A tyrosine stands out in this binding site. It lies on a helix of the target, a Roadblock/LC7 domain-containing protein from Actinomycetota, and offers a broad aromatic ring with some polar character. A proline sits just before it, and strands rich in leucine run nearby. The binder is a nanobody, which meets the target with three loops, CDR1, CDR2 and CDR3.

Target sequence: MTDQQSDSLAATLRPYRENPGVLAALLVSRDGFIVAADADQGVDVTAIAAHLGGVLDVGARLARELGQRETRHVFIELDDLTVLVSPFGDELLLALVGEAEALTCEYRLRRPPA

Starting nanobody: DVQLVESGGGLVQPGGSLRLSCAASGDTSLIFAMGWYRQAPGKQRELVATIYFLGVTEYADSVKGRFTISRDNAKNTVYLQMNSLRPEDTAVYYCNAITVGRSLSLIDYWGQGTLVTVSS

Residues are numbered sequentially along each chain. The structures and the binding effects below were all computed, not measured; they are plausible, but they remain predictions.

The tyrosine is target Y16, and its neighbor is P15. In the starting model, CDR2 covered both: binder Y52 and V56 lay against P15 and Y16, while the backbones of F53 and L54 each hydrogen-bonded to Y16. The side chain of L54 also reached target L84, L94 and L96. In CDR1, S29 paired backbone to backbone with target G89, and L30 and F32 met target F88. In CDR3, V100 and L106 both touched target L9, and L104 lay near M1 and V35. Most of this surface is greasy, with a few charges, such as R14 and E18, close to CDR2.

## Round 1: L to R at position 104

This CDR3 substitution was predicted to be tolerated, scoring about level with the starting design, which stayed the best design so far. L104 had rested against target M1 and V35; R104 kept V35 and gave up M1. Arginine is charged at its tip but has a long greasy stem, which may be why it could replace leucine here at little cost.

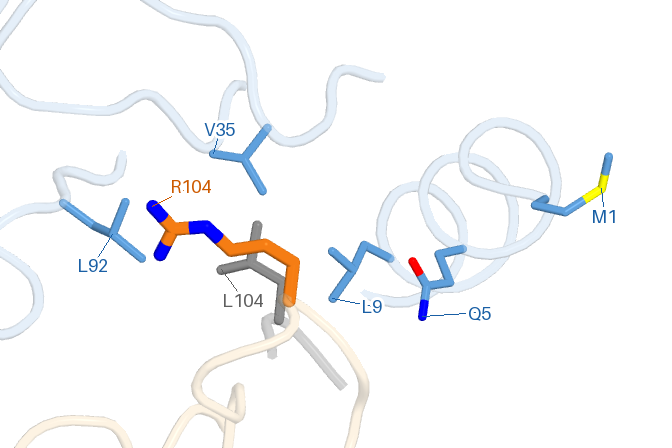
Close-up of L104R, with the old side chain in gray, the new one in orange and target residues M1, Q5, L9, V35 and L92 in blue. The close-ups each come from a single predicted structure, whose polar contacts are dashed; the text follows the consensus of the predictions, so the two can differ.

## Round 2: T to S at position 99

The substitution was predicted to be advantageous, and S99 was carried forward in the new best design so far. Position 99 is in CDR3, yet neither T99 nor S99 made a steady contact with the target. Elsewhere, F32 lost its contacts with target L13 and L94, and E58 lost P15, none of which would suggest a gain. The contacts do not explain this result.

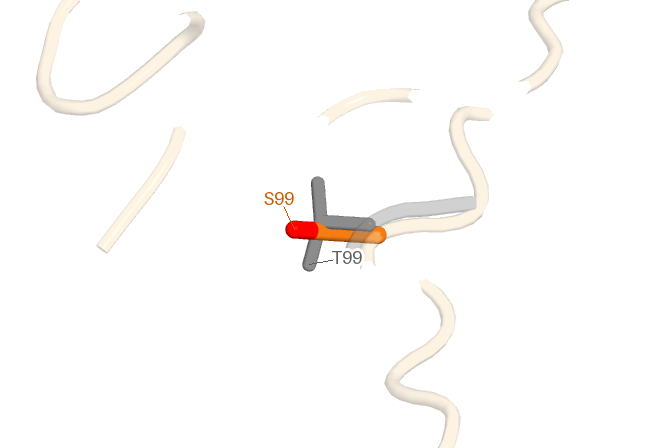
Close-up of T99S, where no target residue is close enough to be drawn.

## Round 3: F to W at position 32, L to F at position 54

Together these substitutions were predicted to be strongly damaging, and the best design so far was kept. W32, in CDR1, held on to target T12 and F88, added L13, L27 and L94, and formed a hydrogen bond with T12. F54, in CDR2, kept its backbone hydrogen bond to Y16 and its greasy neighbors, and added H73, S86 and A95. More contact did not mean better predicted binding. Both new side chains are larger than the old ones, so crowding is a possible reason, but the pair cannot be separated.

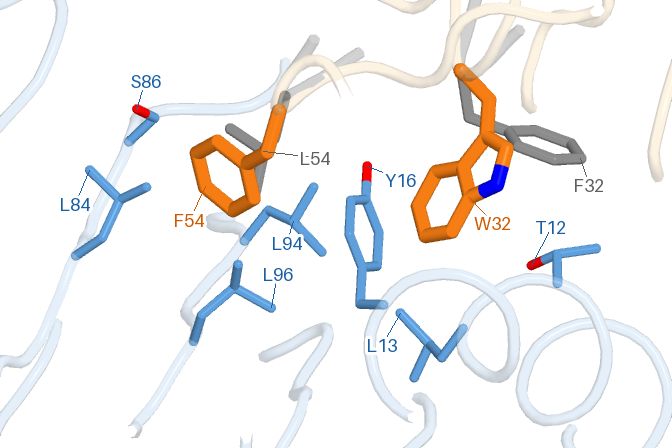
Close-up of L54F and F32W, with target residues T12, L13, Y16, L84, S86, L94 and L96.

## Round 4: S to L at position 29

Predicted affinity was far lower with this CDR1 substitution, so S29 stayed. Its backbone had been hydrogen-bonded to the backbone of target G89. With L29 that bond was gone, leaving only slight contact with F88 and G89, and V100 lost target L9. Leucine is much bulkier than serine, and may have kept the two backbones from meeting.

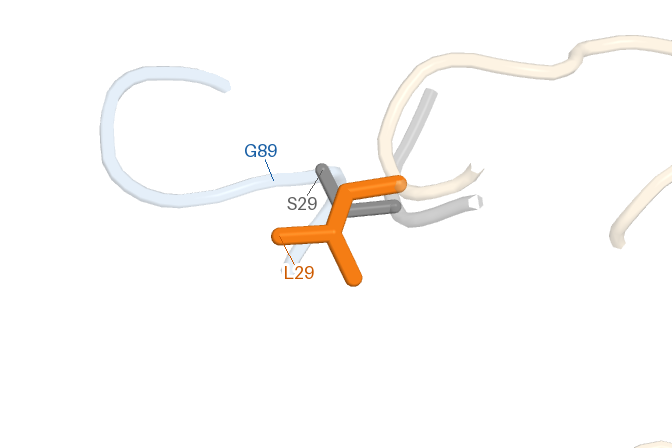
Close-up of S29L, with target residue G89.

## Round 5: Y to W at position 52, L to R at position 104

This pair scored above the best design so far in the predictions and replaced it, so W52 and R104 were carried forward. In CDR2, Y52 had lain against target P15 and Y16; W52 kept both and added R14. In CDR3, R104 touched L9 where L104 had touched V35. Tryptophan's larger aromatic face may suit the proline and tyrosine. R104 had made little difference alone in an earlier background, which hints at W52 as the source of the gain without proving it.

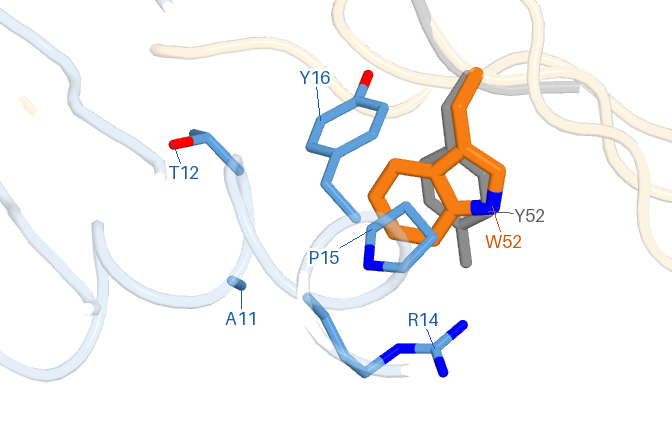
Close-up of Y52W, with target residues A11, T12, R14, P15 and Y16.

## Round 6: W to F at position 52, R to L at position 104

The two substitutions were predicted to impair binding, and W52 and R104 remained in the best design so far. F52 still covered target P15 and Y16 but lost R14. L104 touched L9 and V35 only lightly, and F32 lost A11. Phenylalanine offers a smaller aromatic surface than tryptophan, which may have contributed, though both positions had changed.

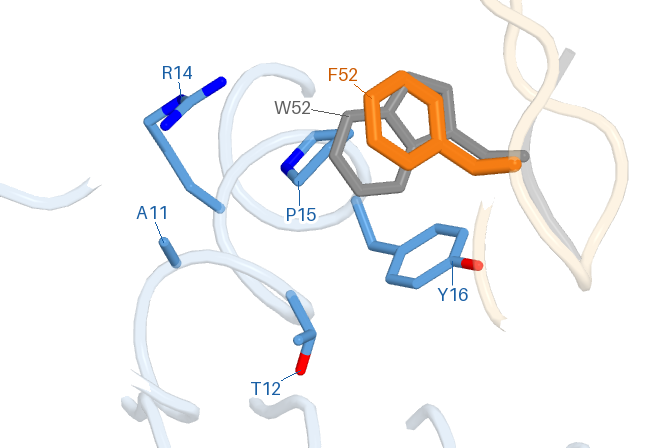
Close-up of W52F, with target residues A11, T12, R14, P15 and Y16.

## Round 7: I to F at position 31, L to V at position 54

Here the prediction was strongly damaging, and the best design so far was unchanged. Before the substitutions, I31 in CDR1 made only slight contact with target F88, while L54 hydrogen-bonded to Y16 through its backbone and lay against Y16, L84 and L96. The model could not place the new variant reliably against the target, so its contacts cannot be compared, and the loss cannot be assigned to either position.

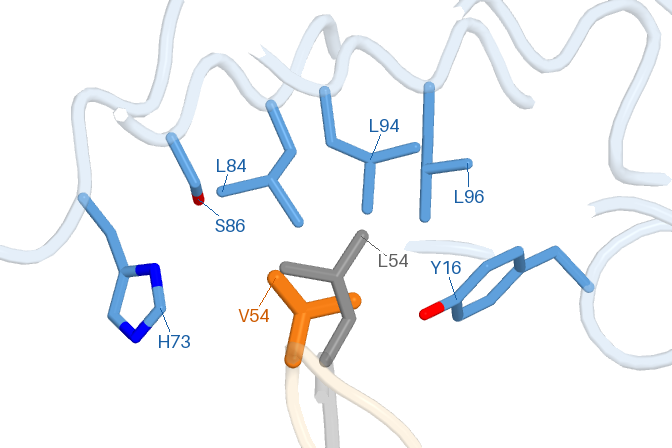
Close-up of L54V, with target residues Y16, H73, L84, S86, L94 and L96.

## Round 8: V to P at position 56, S to T at position 103

This combination scored far below the best design so far in the predictions and was not kept. In CDR2, V56 had touched target P15 and Y16; P56 kept only Y16. In CDR3, neither S103 nor T103 made a steady contact. Nearby, W52 lost R14, and E58 lost its salt bridge with the same arginine. Less contact and a lost charge pairing may both have counted, despite some new CDR3 contacts with V35, L9 and T12.

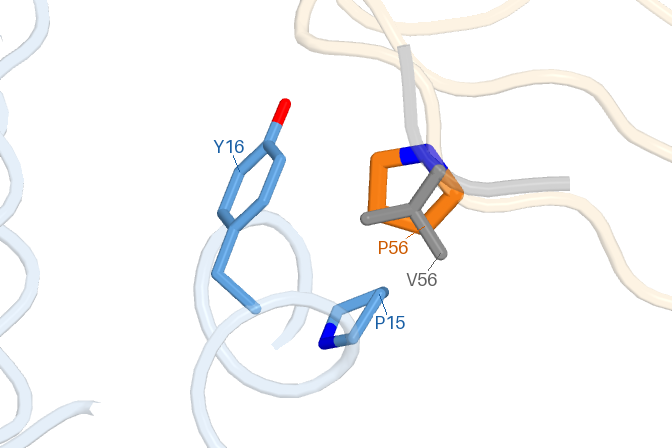
Close-up of V56P, with target residues P15 and Y16.

## Round 9: I to S at position 31, V to W at position 100

Predicted affinity was lower, and the best design so far stood. S31 made the same slight contact with target F88 as I31 had. V100, in CDR3, had rested on L9 and F88; W100 kept L9 but exchanged F88 for L92. Around them, V56 lost P15 and W52 exchanged R14 for T12. Tryptophan is far larger than valine and may have been hard to fit here, though I31S could also have played a part.

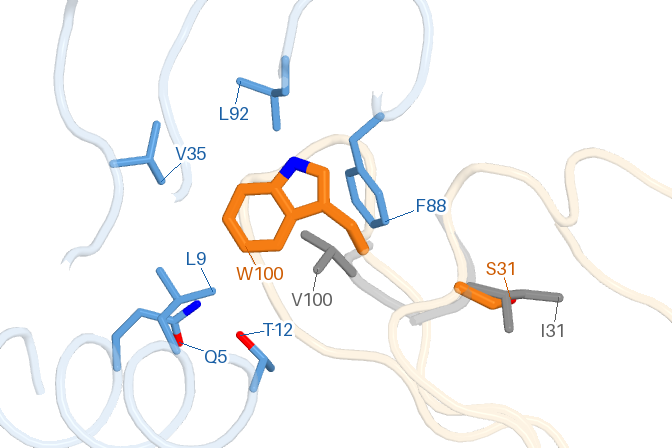
Close-up of V100W and I31S, with target residues Q5, L9, T12, V35, F88 and L92.

## Round 10: F to R at position 53, E to K at position 58

Both CDR2 substitutions came together and were predicted to be strongly damaging; neither was kept. The side chain of R53 hydrogen-bonded to the backbone of target P87 and still lay along F88 and L94. E58 had paired with R14 while sitting near the like charge of E18; K58 formed a salt bridge with E18 instead. On paper these are reasonable exchanges. One possible cost is placing a charged arginine against greasy F88 and L94, where an aromatic ring had been.

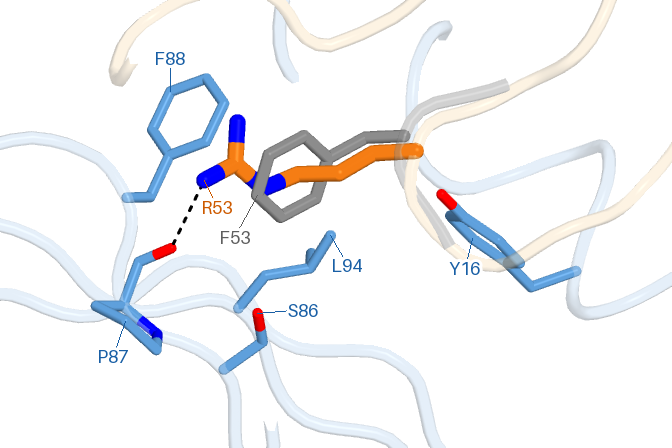
Close-up of F53R, with target residues Y16, S86, P87, F88 and L94.

## Round 11: V to P at position 56

Alone, this substitution was again predicted to impair binding severely, and V56 stayed in the best design so far. P56 touched target Y16 but not P15, W52 lost R14, and the salt bridge between E58 and R14 disappeared. The round shows that V56P was enough by itself for a large predicted loss. Both residues are nonpolar, so greasiness is not the issue; proline's stiffness may have disturbed the loop.

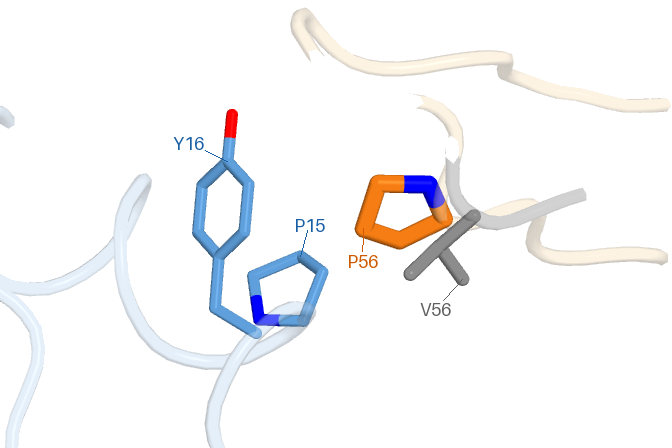
Close-up of V56P, with target residues P15 and Y16.

## Round 12: L to V at position 54

Tested alone, V54 was predicted to be strongly damaging, and L54 was retained. The backbone hydrogen bond to target Y16 survived, as did contact with Y16 and L84, but L96 was exchanged for L94. W52 also lost Y16, and V56 lost P15. Valine is just as greasy as leucine but shorter, so it may have filled the space among the target's leucines less well.

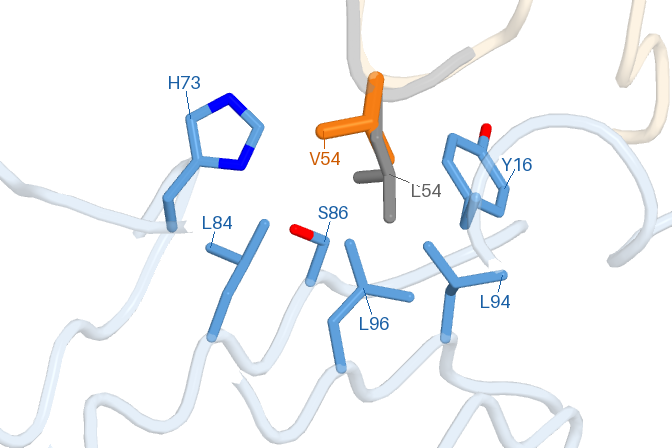
Close-up of L54V, with target residues Y16, H73, L84, S86, L94 and L96.

## Round 13: F to L at position 32, I to L at position 98

These substitutions were predicted to improve binding, and L32 and L98 joined the best design so far. L32, in CDR1, kept target T12 and F88 and gave up A11. L98, in CDR3, touched T12 lightly where I98 had made no steady contact. W52 exchanged R14 for T12, R104 gained V35 and L106 gained L9, while E58 lost its salt bridge with R14 and V100 lost L9. The smaller, still greasy L32 may have fitted better than phenylalanine, but the two changes were not tested apart.

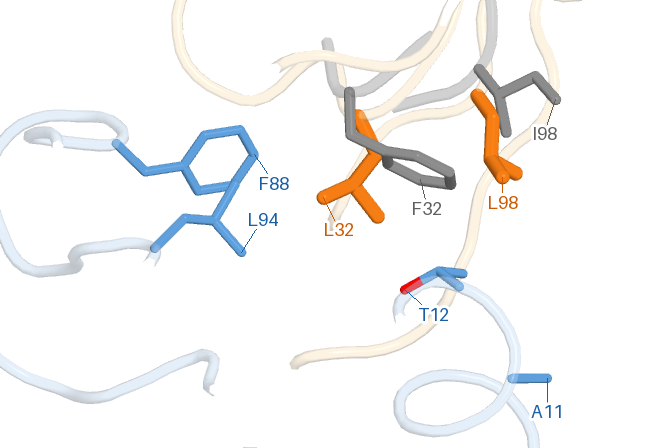
Close-up of F32L and I98L, with target residues A11, T12, F88 and L94.

## Round 14: W to F at position 52, F to H at position 53

The pair scored below the best design so far in the predictions, so W52 and F53 stayed. F52 kept target P15 and Y16 but lost T12. H53 reproduced the contacts of F53: the backbone hydrogen bond to Y16, and F88 and L94 beside the side chain. Histidine is more polar than phenylalanine, which may suit those greasy neighbors less, but F52 could equally account for the loss.

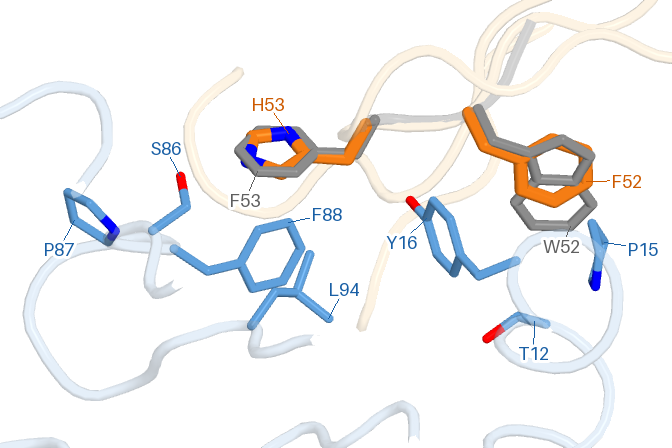
Close-up of F53H and W52F, with target residues T12, P15, Y16, S86, P87, F88 and L94.

## Round 15: I to S at position 31, W to Y at position 52

Binding was again predicted to be impaired, and the best design so far did not change. S31 kept the slight contact with target F88. Y52 held P15 and Y16 but lost T12, while S105 gained contact with Q5. Tyrosine's smaller aromatic surface is a possible reason, although I31S cannot be excluded.

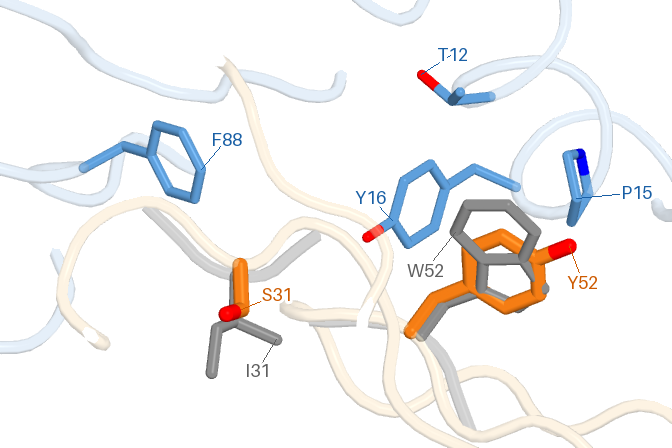
Close-up of W52Y and I31S, with target residues T12, P15, Y16 and F88.

## Round 16: L to Y at position 54, S to D at position 105

This pair was predicted to be strongly damaging and was left out. L54 had hydrogen-bonded to target Y16 through its backbone and lain against Y16, L84 and L96; S105, in CDR3, had only brushed Q5. The variant had no reliable modelled placement, so its new contacts cannot be read. Tyrosine is larger and more polar than leucine, which may suit this greasy spot poorly, but S105D changed at the same time.

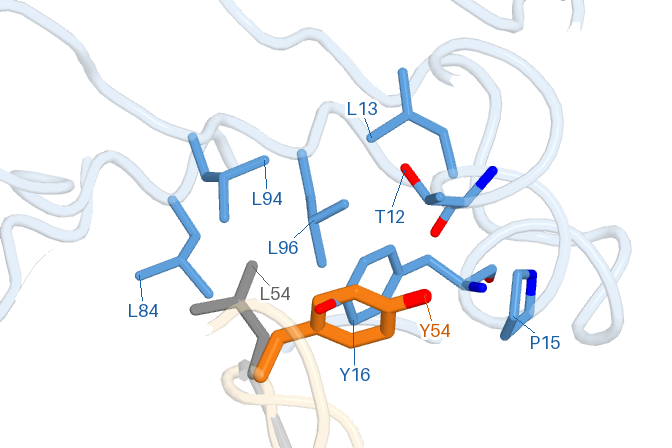
Close-up of L54Y, with the variant laid onto the earlier design's pose and target residues T12, L13, P15, Y16, L84, L94 and L96.

## The final design

The overall best was the design from round 13, carrying F32L, Y52W, I98L, T99S and L104R. Its predicted affinity was far higher than that of the starting nanobody, and its interface was modelled with confidence.

Final nanobody: DVQLVESGGGLVQPGGSLRLSCAASGDTSLILAMGWYRQAPGKQRELVATIWFLGVTEYADSVKGRFTISRDNAKNTVYLQMNSLRPEDTAVYYCNALSVGRSRSLIDYWGQGTLVTVSS

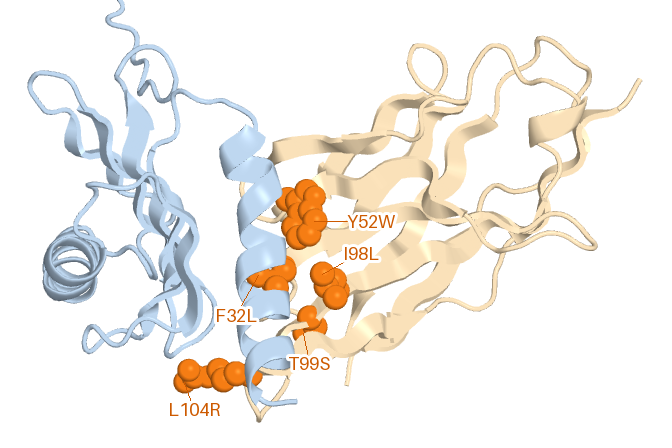
The whole final complex, with the target in pale blue, the binder in pale orange and the side chains that differ from the start as orange spheres.

## What this target wants from a binder

The predictions favor a CDR2 that covers target P15 and Y16 and reaches the leucine-rich strands. At position 54 they favor leucine: valine alone was strongly damaging, and phenylalanine and tyrosine each appeared in strongly damaging pairs. At position 56 they favor valine over proline, the clearest substitution to avoid. At position 52 they favor tryptophan, since tyrosine and phenylalanine fared worse, though always with a second change. Position 53 seems to want a greasy aromatic side chain against F88 and L94; arginine and histidine both appeared in losing pairs.

In CDR1, the predictions favor a small residue at position 29, where serine allows the backbone pairing with G89. Leucine looks preferable to phenylalanine or tryptophan at position 32, with the doubt that comes from paired changes. In CDR3, valine at position 100 looks safer than tryptophan, and position 104 accepts leucine or arginine. L30 and L106 also line the final interface, against F88 and against S8, L9 and T12, but neither was varied. Serine at position 99 was favored for reasons the contacts do not reveal.

More broadly, added contacts or a new salt bridge did not guarantee a better prediction. What the predictions favor is greasy side chains of the right size, with the backbone hydrogen bonds to Y16 and G89 left intact.